Interviewer: The target is the HTH hxlR-type domain-containing protein from Bacteria. Both chains are numbered sequentially as shown.
Target sequence: MQSRRSPCPIACTLDLIGDRWTLLIIRDMMFFHKQRFEEFLDSPEGISTNILANRLKLLEELGLAEKQPYSNHSRRMSYQLTEKGQSLRPVLKTIMVWGLRQIPETTTPDE
Starting nanobody sequence: EVQLVESGGGVVQPGGSLRLSCVASRITVSDYVMAWYRQTPGNQRDWLATITFGDRTRYADSVKGRFTVSRDNAKNTVYLQMNSLRPEDTALYYCRDQIDGYWGQGTLVTVSS

Computed backbone of the complex, before any changes:
């Protein structure tokens, strides 16, 4: 059995999506319909190509996102959230609302 | 509960234009990410366009240059201006609140001679 820090569901959730980038990639898919690698790179937080590639692979491994060729004849991949990934919508909305209320000079996300 | 009501669909000849409207209630469209989708029978809904809080817009390749999304904050309304319409644009068109995930009921656009 692989050990975790604890069986606490908050801790377990943070171990999956609690880094600086994973929820922002999910935000981009969910709110802004970003699906292609270069679209995620255009986000204002400035994710590097190496980190983005790693996080997209992790999202697939966790069953939160899936990929497919952008077209039948393209090496480029299109990413979209799975049903499990889409279930994070209330979590993202709650994080956003909390940030708007508690953190000065924040605004609603703009891609 | 968020309500989104689309209107402005109809029958139009190829090359024609239509403007669709999406009137929102219980949300303020200027604070939301709003999107347009369309659906043909037997298929999933296809994303067409998104407008963000700062009026930044993005378009699917199939409609770029022909369709324009905009909004009128005073009327709490999002628009989809559709120009140079083609028969393949025939579909049921939906407005969506991308933050909460709510859909409108749709408005039908038919492009035929």
């Amino acid at each position: 059995m692989q050990s975790r820090r604890s069986p606490c569901p908050i801790a377990c959730t943070l171990d999956l999506i609690g880094d600086r980038w994973t929820l922002l990639i999910i935000r981009d898919m969910m709110f802004f319909h970003k699906q292609r690698f270069e679209e995620f790179l255009d986000s204002p937080e400035g994710i590097s190509t190496n980190i983005l590639a790693n996080r997209l692979k992790l999202l697939e491994e966790l069953g939160l996102a899936e990929k497919q060729p952008y077209s039948n004849h393209s090496r480029r991949m299109s990413y979209q959230l799975t049903e499990k990934g889409q279930s994070l919508r209330p979590v993202l909305k709650t994080i956003m609302v909390w940030g708007l209320r508690q953190i000065p000079e924040t605004t609603t996300p703009d891609e | 509960e968020v309500q989104l009501v689309e209107s402005g669909g109809g029958v139009v000849q190829p090359g024609g234009s239509l403007r669709l409207s999406c009137v929102a209630s219980r949300i303020t469209v200027s604070d939301y990410v709003m999107a347009w989708y369309r659906q043909t029978p037997g298929n999933q809904r296809d994303w067409l366009a998104t407008i963000t809080f700062g009026d930044r817009t993005r378009y699917a390749d199939s409609v770029k240059g022909r369709f324009t999304v905009s909004r009128d904050n005073a009327k709490n309304t999002v628009y989809l201006q559709m120009n140079s319409l083609r028969p393949e644009d025939t579909a049921l068109y939906y407005c969506r609140d991308q933050i909460d995930g709510y859909w409108g009921q749709g408005t039908l656009v038919t492009v035929s001679s």
Everything said here about structures and binding comes from a structural model: likely, but not verified by experiment. The first mutant combines Arg58→His and Gln98→Val. What do the old residues do?

Designer: Arg58, in CDR2, forms a salt bridge with the target's Glu39, hydrogen-bonds to the backbone of the target's Phe32 and His33, and rests against its Glu111. Gln98, in CDR3, lies against the target's Phe31, while its own backbone hydrogen-bonds to Arg89. The mutant is predicted to impair binding severely, and the model cannot place it reliably on the target. Histidine is smaller than arginine and mostly uncharged, so a weakened pairing with Glu39 is a plausible cause, but the two substitutions are not separated. The template stays as it was.

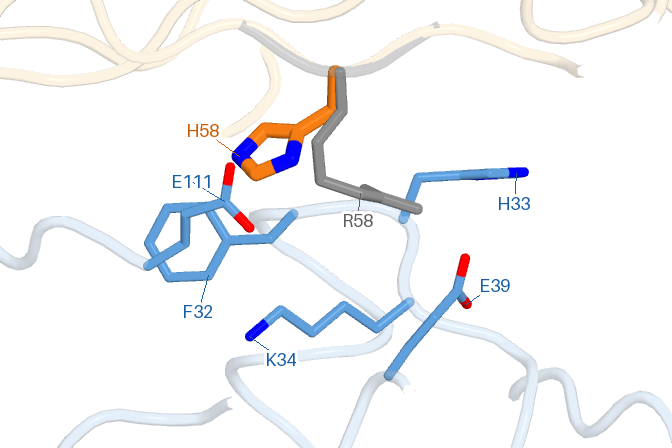
Arg58→His, laid onto the earlier design's pose, with the old side chain in gray, the new one in orange and target residues Phe32, His33, Lys34, Glu39 and Glu111 in blue. These views use one predicted model apiece and draw its polar contacts as dashes; only those that persist from model to model count as bonds in the text.

Interviewer: Next, two neighbors in CDR2 change: Gly54→Lys and Arg56→His. Do they touch anything beforehand?

Designer: Only marginally. Gly54 grazes the target's Asp110, and Arg56 grazes Asp110 and Glu111. This mutant is predicted to improve binding, so Lys54 and His56 carry forward into a new template. His56 now hydrogen-bonds to Asp110 and sits against both acidic residues, whereas Lys54 still makes only slight contact. Elsewhere, Arg58 gains contact with the target's Lys34, and the backbone hydrogen bond from Ile99 to Arg89 disappears. The firmer hold of His56 on the acidic tail probably helps, though Lys54 may contribute too.

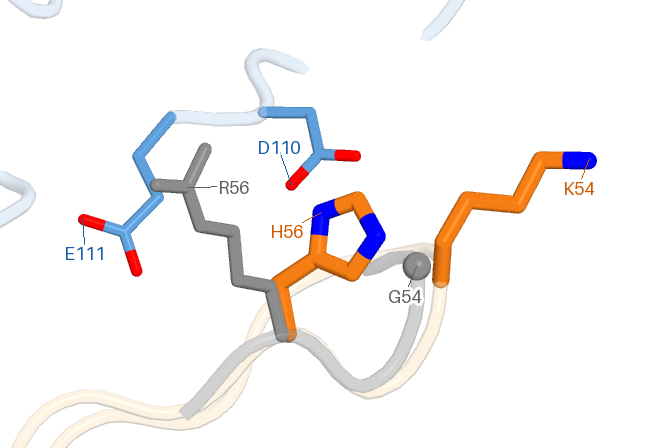
Arg56→His and Gly54→Lys, with target residues Asp110 and Glu111.

Interviewer: Now three substitutions together: Lys54→Tyr, Arg58→Tyr and Arg96→Asp. What is at stake?

Designer: Lys54 has its light contact with Asp110. Arg58 keeps its backbone hydrogen bonds and its contact with Lys34, and it pairs with both Glu39 and Glu111. Arg96, in CDR3, lies near the target's Arg89, positive beside positive. The mutant underperforms the template in silico by a wide margin, with no dependable placement. Tyrosine cannot supply the positive charge that Arg58 offers the two glutamates, which may be part of the problem. Aspartate at 96 removes a like-charge pairing on paper, but its own effect is hidden here. The template is unchanged.

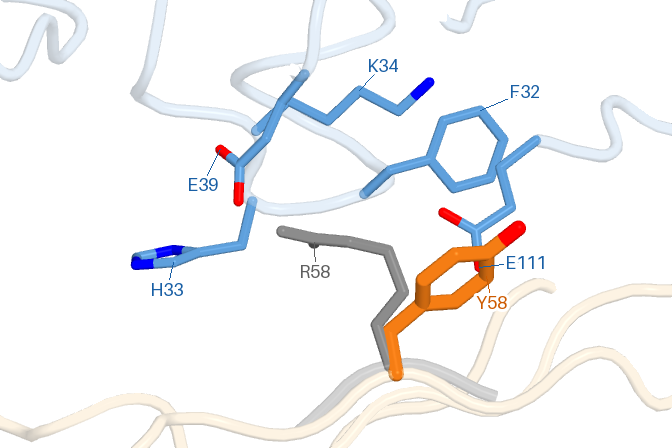
Arg58→Tyr, laid onto the earlier design's pose, with target residues Phe32, His33, Lys34, Glu39 and Glu111.

Interviewer: The following mutant pairs Thr57→Pro in CDR2 with Ile99→Leu in CDR3. The second looks conservative. What do the originals touch?

Designer: Thr57 has a slight contact with the target's Glu111. Ile99 nestles against Phe31, Lys93 and Met96. In silico, the mutant falls far short of the template, and its position on the target is uncertain. Leucine is as greasy as isoleucine and about the same size, so loss of hydrophobicity is not the explanation. Proline is rigid and may disturb the loop, but nothing here isolates it. The template stands.

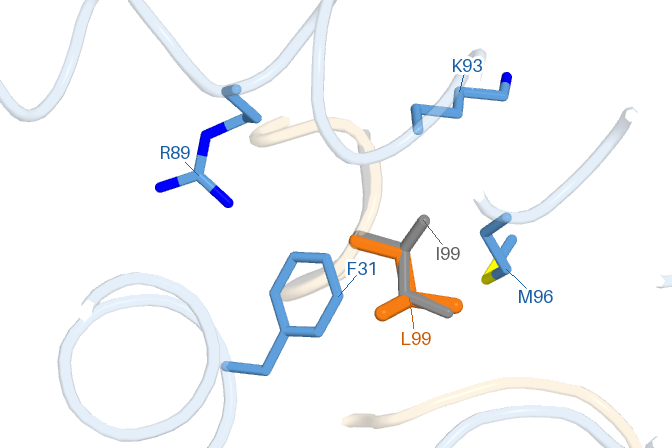
Ile99→Leu, laid onto the earlier design's pose, with target residues Phe31, Arg89, Lys93 and Met96.

Interviewer: Then come Phe53→Val, Lys54→Tyr and Arg96→Trp. Where does Phe53 sit?

Designer: In CDR2, against the target's Thr107. Lys54 still grazes Asp110, and Arg96 remains close to Arg89. The mutant is predicted to impair binding greatly, again without a trustworthy pose. Tyr54 gives up a positive charge near the acidic Asp110, which may hurt, but any of the three could be responsible. The template does not change.

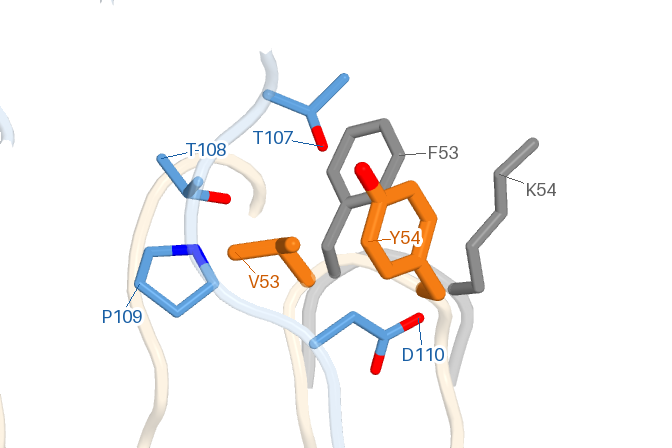
Lys54→Tyr and Phe53→Val, laid onto the earlier design's pose, with target residues Thr107, Thr108, Pro109 and Asp110.

Interviewer: What about Asp31→Gln in CDR1 with Thr52→Val in CDR2?

Designer: The backbone of Asp31 hydrogen-bonds to the target's Thr108. Thr52 touches Phe32 and Glu111 and hydrogen-bonds to Asp110. The mutant underperforms the template in silico, a plain loss rather than a collapse. Gln31 merely brushes Thr108, and Val52 keeps only Phe32. His56 also loses its hold on Asp110, and Arg58 its contact with Glu111. The weaker grip on the acidic tail fits the result, but the pair does not show which substitution causes it. The template is kept.

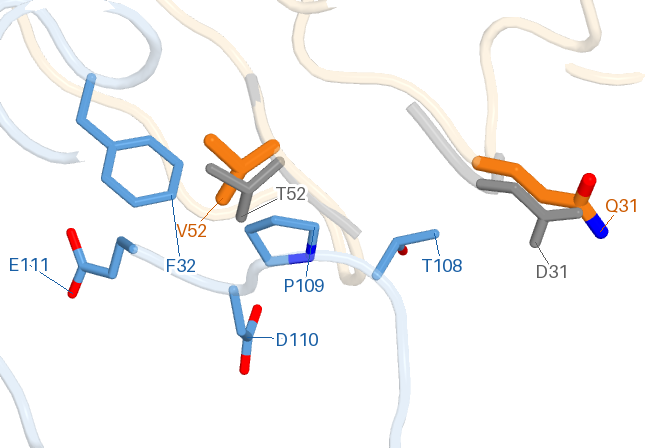
Thr52→Val and Asp31→Gln, with target residues Phe32, Thr108, Pro109, Asp110 and Glu111.

Interviewer: Tyr32→Ile and Asp55→Gly come next, one in CDR1 and one in CDR2. Are these contact residues?

Designer: Hardly. Tyr32 lightly meets the target's Lys93, and Asp55 has no lasting contact. The mutant outperforms the template in silico, and Ile32 and Gly55 are carried forward. Yet neither new residue gains a stable contact, and His56 loses both its hydrogen bond to Asp110 and its packing there. The contacts do not explain the improvement.

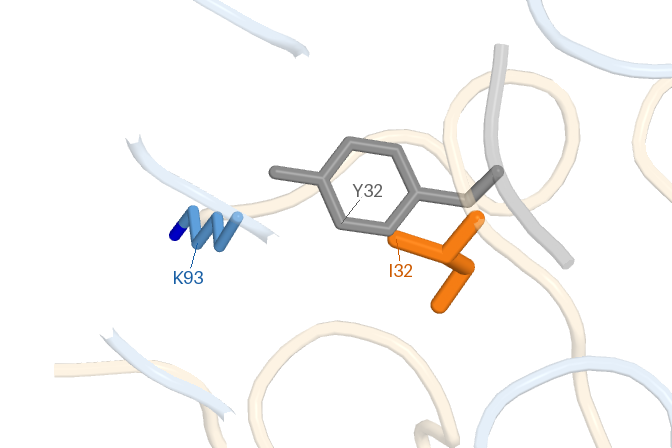
Tyr32→Ile, with target residue Lys93.

Interviewer: Now Thr28→Ser and Ser30→Asp in CDR1, plus Thr52→Ala in CDR2. What do those three do in the template?

Designer: Thr28 and Ser30 make no lasting contact. Thr52 rests against the target's Phe32 and Glu111. This mutant is predicted to impair binding. Ser28 and Asp30 remain without contacts, while Ala52 keeps Phe32 but loses Glu111. The smaller alanine may simply reach less, but the added negative charge at 30 is also a candidate. The template remains.

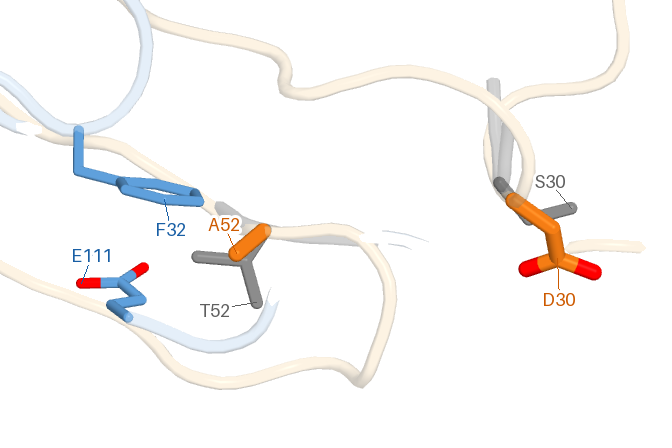
Thr52→Ala and Ser30→Asp, with target residues Phe32 and Glu111.

Interviewer: And with position 30 left as serine, so only Thr28→Ser and Thr52→Ala?

Designer: The starting contacts are the same: none for Thr28, and Phe32 and Glu111 for Thr52. This mutant is predicted to bind about as well as the template, so neither substitution is adopted. Ala52 keeps both of the old contacts. The comparison is useful, because this mutant differs from the previous one only at position 30. Asp30 therefore appears to be the costly change in that set, perhaps because negative charge is unwelcome near the acidic tail, though no direct contact shows it.

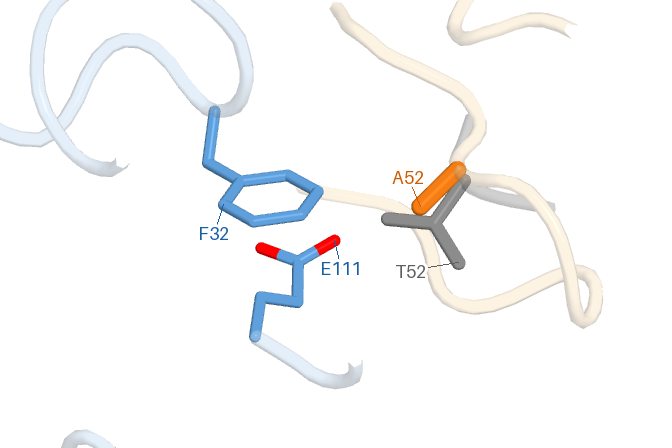
Thr52→Ala, with target residues Phe32 and Glu111.

Interviewer: Next, Val33→Trp in CDR1, Phe53→Ser in CDR2 and Ile99→Phe in CDR3. What do they replace?

Designer: Three hydrophobic contacts. Val33 lies against the target's Phe32. Phe53 now touches Phe32, Met96, Thr108 and Pro109, and Ile99 touches Phe31 and Lys93. In silico the mutant is far inferior to the template, and the model does not settle on a pose. Tryptophan is much bulkier than valine, and phenylalanine bulkier than isoleucine, so crowding is a reasonable suspicion, but the three effects cannot be told apart. The template holds.

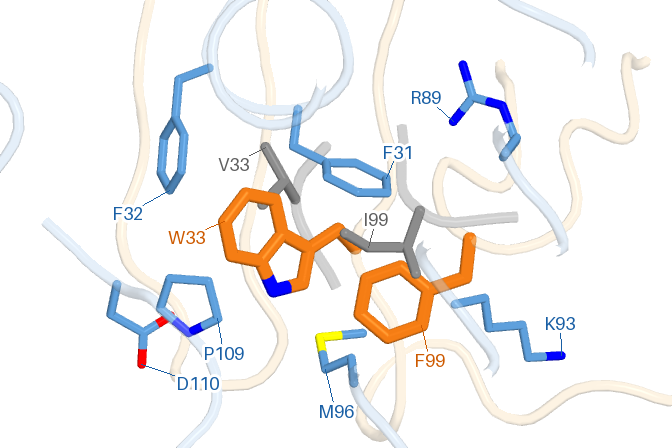
Val33→Trp and Ile99→Phe, with target residues Phe31, Phe32, Arg89, Lys93, Met96, Pro109 and Asp110.

Interviewer: Two substitutions that preserve charge: Lys54→Arg and Asp100→Glu. What are the originals doing?

Designer: Lys54 now forms a salt bridge with the target's Asp110 and lies against it. Asp100, in CDR3, does the same with Lys93. The mutant is predicted to impair binding, plainly but not drastically. Arg54 hydrogen-bonds to Thr107 and to the backbone of Thr108 and still touches Asp110, but the salt bridge is gone. Glu100 preserves both interactions with Lys93, and His56 regains a hydrogen bond to Asp110. With gains and losses this mixed, the contacts do not account for the result. The template stays.

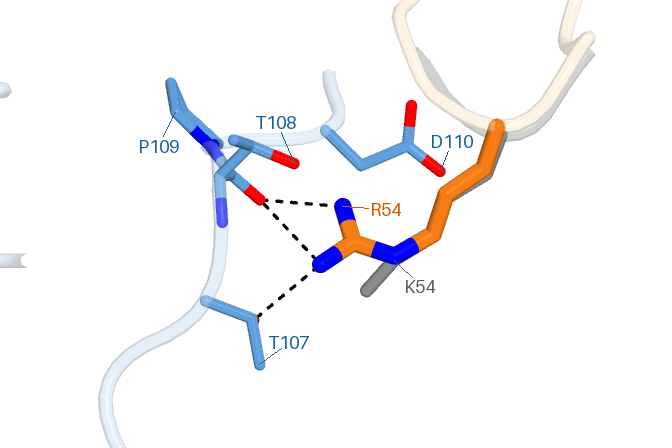
Lys54→Arg, with target residues Thr107, Thr108, Pro109 and Asp110.

Interviewer: Position 52 returns with Thr52→Leu, joined by Gln98→His. What might each disturb?

Designer: Thr52 has its contacts with Phe32 and Glu111. Gln98 covers the target's Phe31, and its backbone hydrogen-bonds to Arg89. The mutant is predicted to impair binding severely, with no reliable placement. Leucine is larger than threonine and may fit poorly, but Gln98 is also altered, as it is in the very first mutant. The fault cannot be assigned. The template is retained.

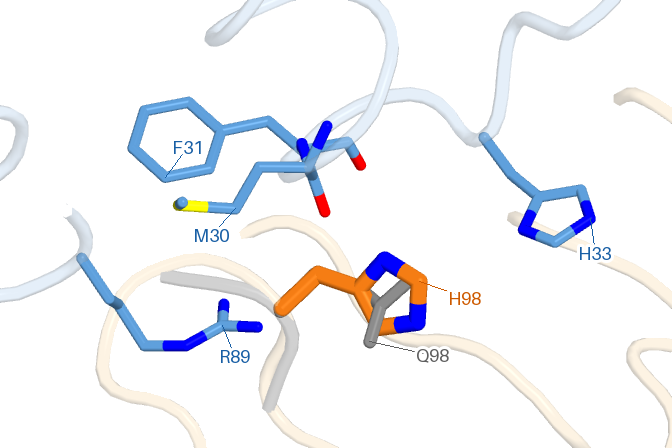
Gln98→His, laid onto the earlier design's pose, with target residues Met30, Phe31, His33 and Arg89.

Interviewer: Two tyrosines now: Thr50→Tyr in CDR2 and Asp100→Tyr in CDR3.

Designer: Thr50 makes light contact with the target's Phe31, Phe32 and His33, and Asp100 holds its salt bridge to Lys93. The mutant underperforms by a large margin in silico, and its pose is unclear. Tyr100 lacks the negative charge that pairs with Lys93, a likely contributor, although a bulky Tyr50 could also interfere. The template is unaltered.

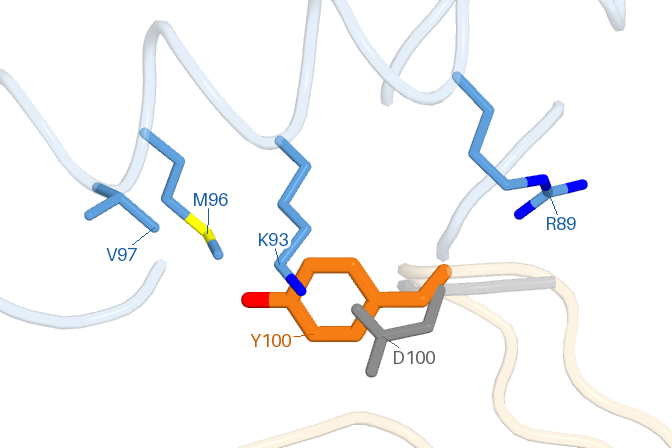
Asp100→Tyr, laid onto the earlier design's pose, with target residues Arg89, Lys93, Met96 and Val97.

Interviewer: Asp100→Tyr appears again, this time with Arg96→Trp. What surrounds them?

Designer: Arg96 still sits near the target's Arg89, and Asp100 still pairs with Lys93. The mutant is predicted to bind far more weakly than the template, and the model again finds no firm pose. Losing the charge partner for Lys93 remains a sensible explanation, now seen alongside a different companion, but Trp96 also shares the blame in an earlier failure. The template goes on unchanged.

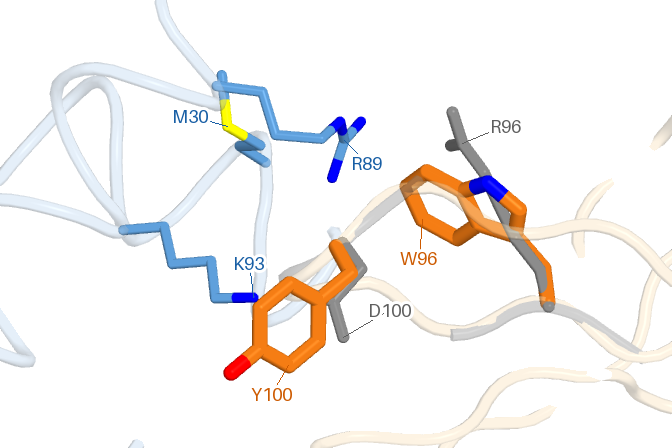
Asp100→Tyr and Arg96→Trp, laid onto the earlier design's pose, with target residues Met30, Arg89 and Lys93.

Interviewer: Val29→Ser in CDR1, with Thr52→Ala and Phe53→Arg in CDR2. That removes a large aromatic. What does it touch?

Designer: Phe53 meets the target's Phe32, Met96, Thr108 and Pro109. Thr52 touches Phe32 and Glu111, and Val29 touches nothing lasting. The mutant outperforms the template in silico, so Ser29, Ala52 and Arg53 all carry forward. Arg53 and Ser29 have no stable contact, but Ala52 now lies against Asp110, His56 returns to Asp110, and Ile32 reaches Met96 and Thr108. Hydrophobic Ile32 may partly replace what Phe53 provides. Since Thr52→Ala is roughly neutral beside Thr28→Ser, the gain probably needs one of the other changes, or the combination.

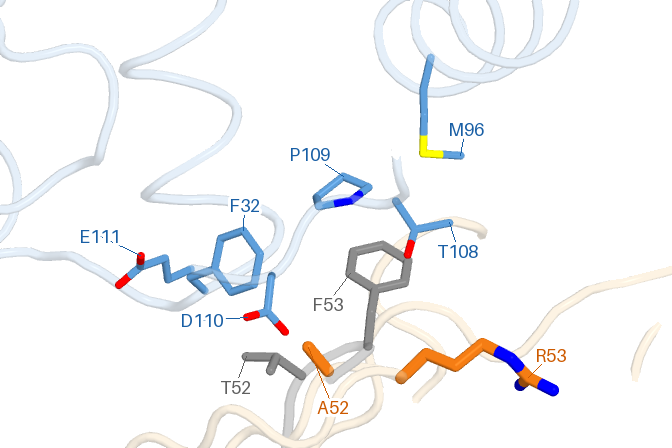
Phe53→Arg and Thr52→Ala, with target residues Phe32, Met96, Thr108, Pro109, Asp110 and Glu111.

Interviewer: And Lys54→Arg again, with Gln98→Arg?

Designer: Lys54 now hydrogen-bonds to the target's Thr107 and rests against Asp110. Gln98 keeps its contact with Phe31 and its backbone hydrogen bond to Arg89. The mutant is predicted to impair binding drastically, and its placement is not dependable. Lys54→Arg also appears in a milder loss, so suspicion leans toward Arg98, which brings positive charge near Arg89. That remains an inference. The template is kept.

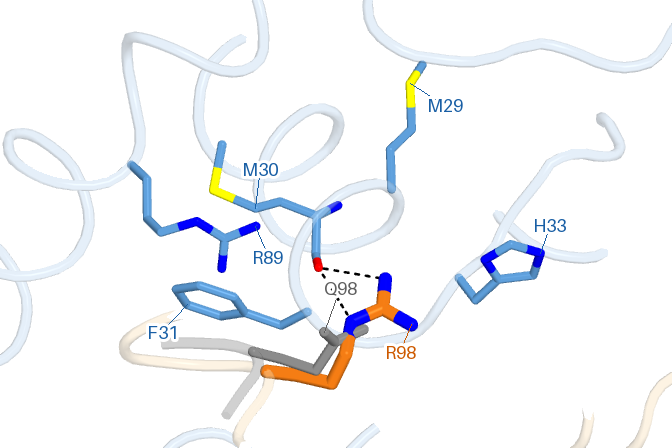
Gln98→Arg, with target residues Met29, Met30, Phe31, His33 and Arg89.

Interviewer: Which design finishes as the best?

Designer: The mutant with Ser29, Ala52 and Arg53, which also carries Ile32, Lys54, Gly55 and His56 from earlier steps. It is predicted to bind far better than the starting nanobody, with a confidently modelled interface.
Final nanobody sequence: EVQLVESGGGVVQPGGSLRLSCVASRITSSDIVMAWYRQTPGNQRDWLATIARKGHTRYADSVKGRFTVSRDNAKNTVYLQMNSLRPEDTALYYCRDQIDGYWGQGTLVTVSS

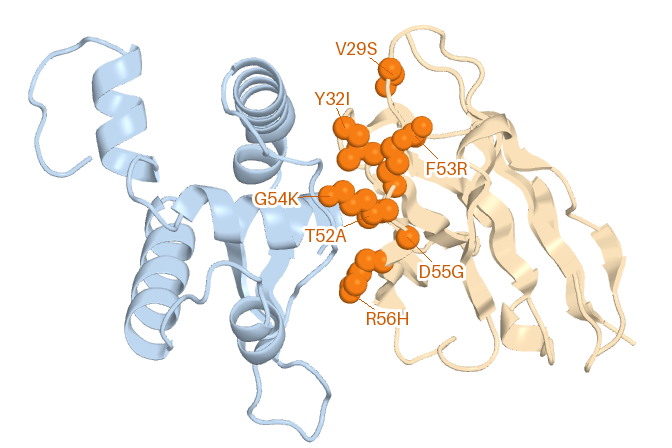
The whole final complex, with the target in pale blue, the binder in pale orange and the side chains that differ from the start as orange spheres.

Interviewer: So what does this target want from a binder?

Designer: The predictions favor matching its charges. Arg58 answers Glu39, and both uncharged or weakly charged replacements accompany severe losses. Asp100 answers Lys93: tyrosine fails in two settings, and even glutamate comes with a loss. Near the acidic tail, Lys54 and His56 look favorable, while added negative charge at 30 looks costly.

Interviewer: And the uncharged positions?

Designer: Keep Val33 and Ile99 as compact hydrophobic residues against Phe32 and Phe31. Keep Gln98, since valine, histidine and arginine all coincide with collapse. At 52, small alanine is tolerated, while valine and leucine appear only in losing mutants. Phe53 is not essential, because arginine works there in the right company, but valine and serine appear only in failures. Avoid new bulk at 33 and 50, and leave Arg96 alone despite its awkward position near Arg89, as no replacement tried there helps. Most of these changes are tested in combination, so they are leanings rather than rules.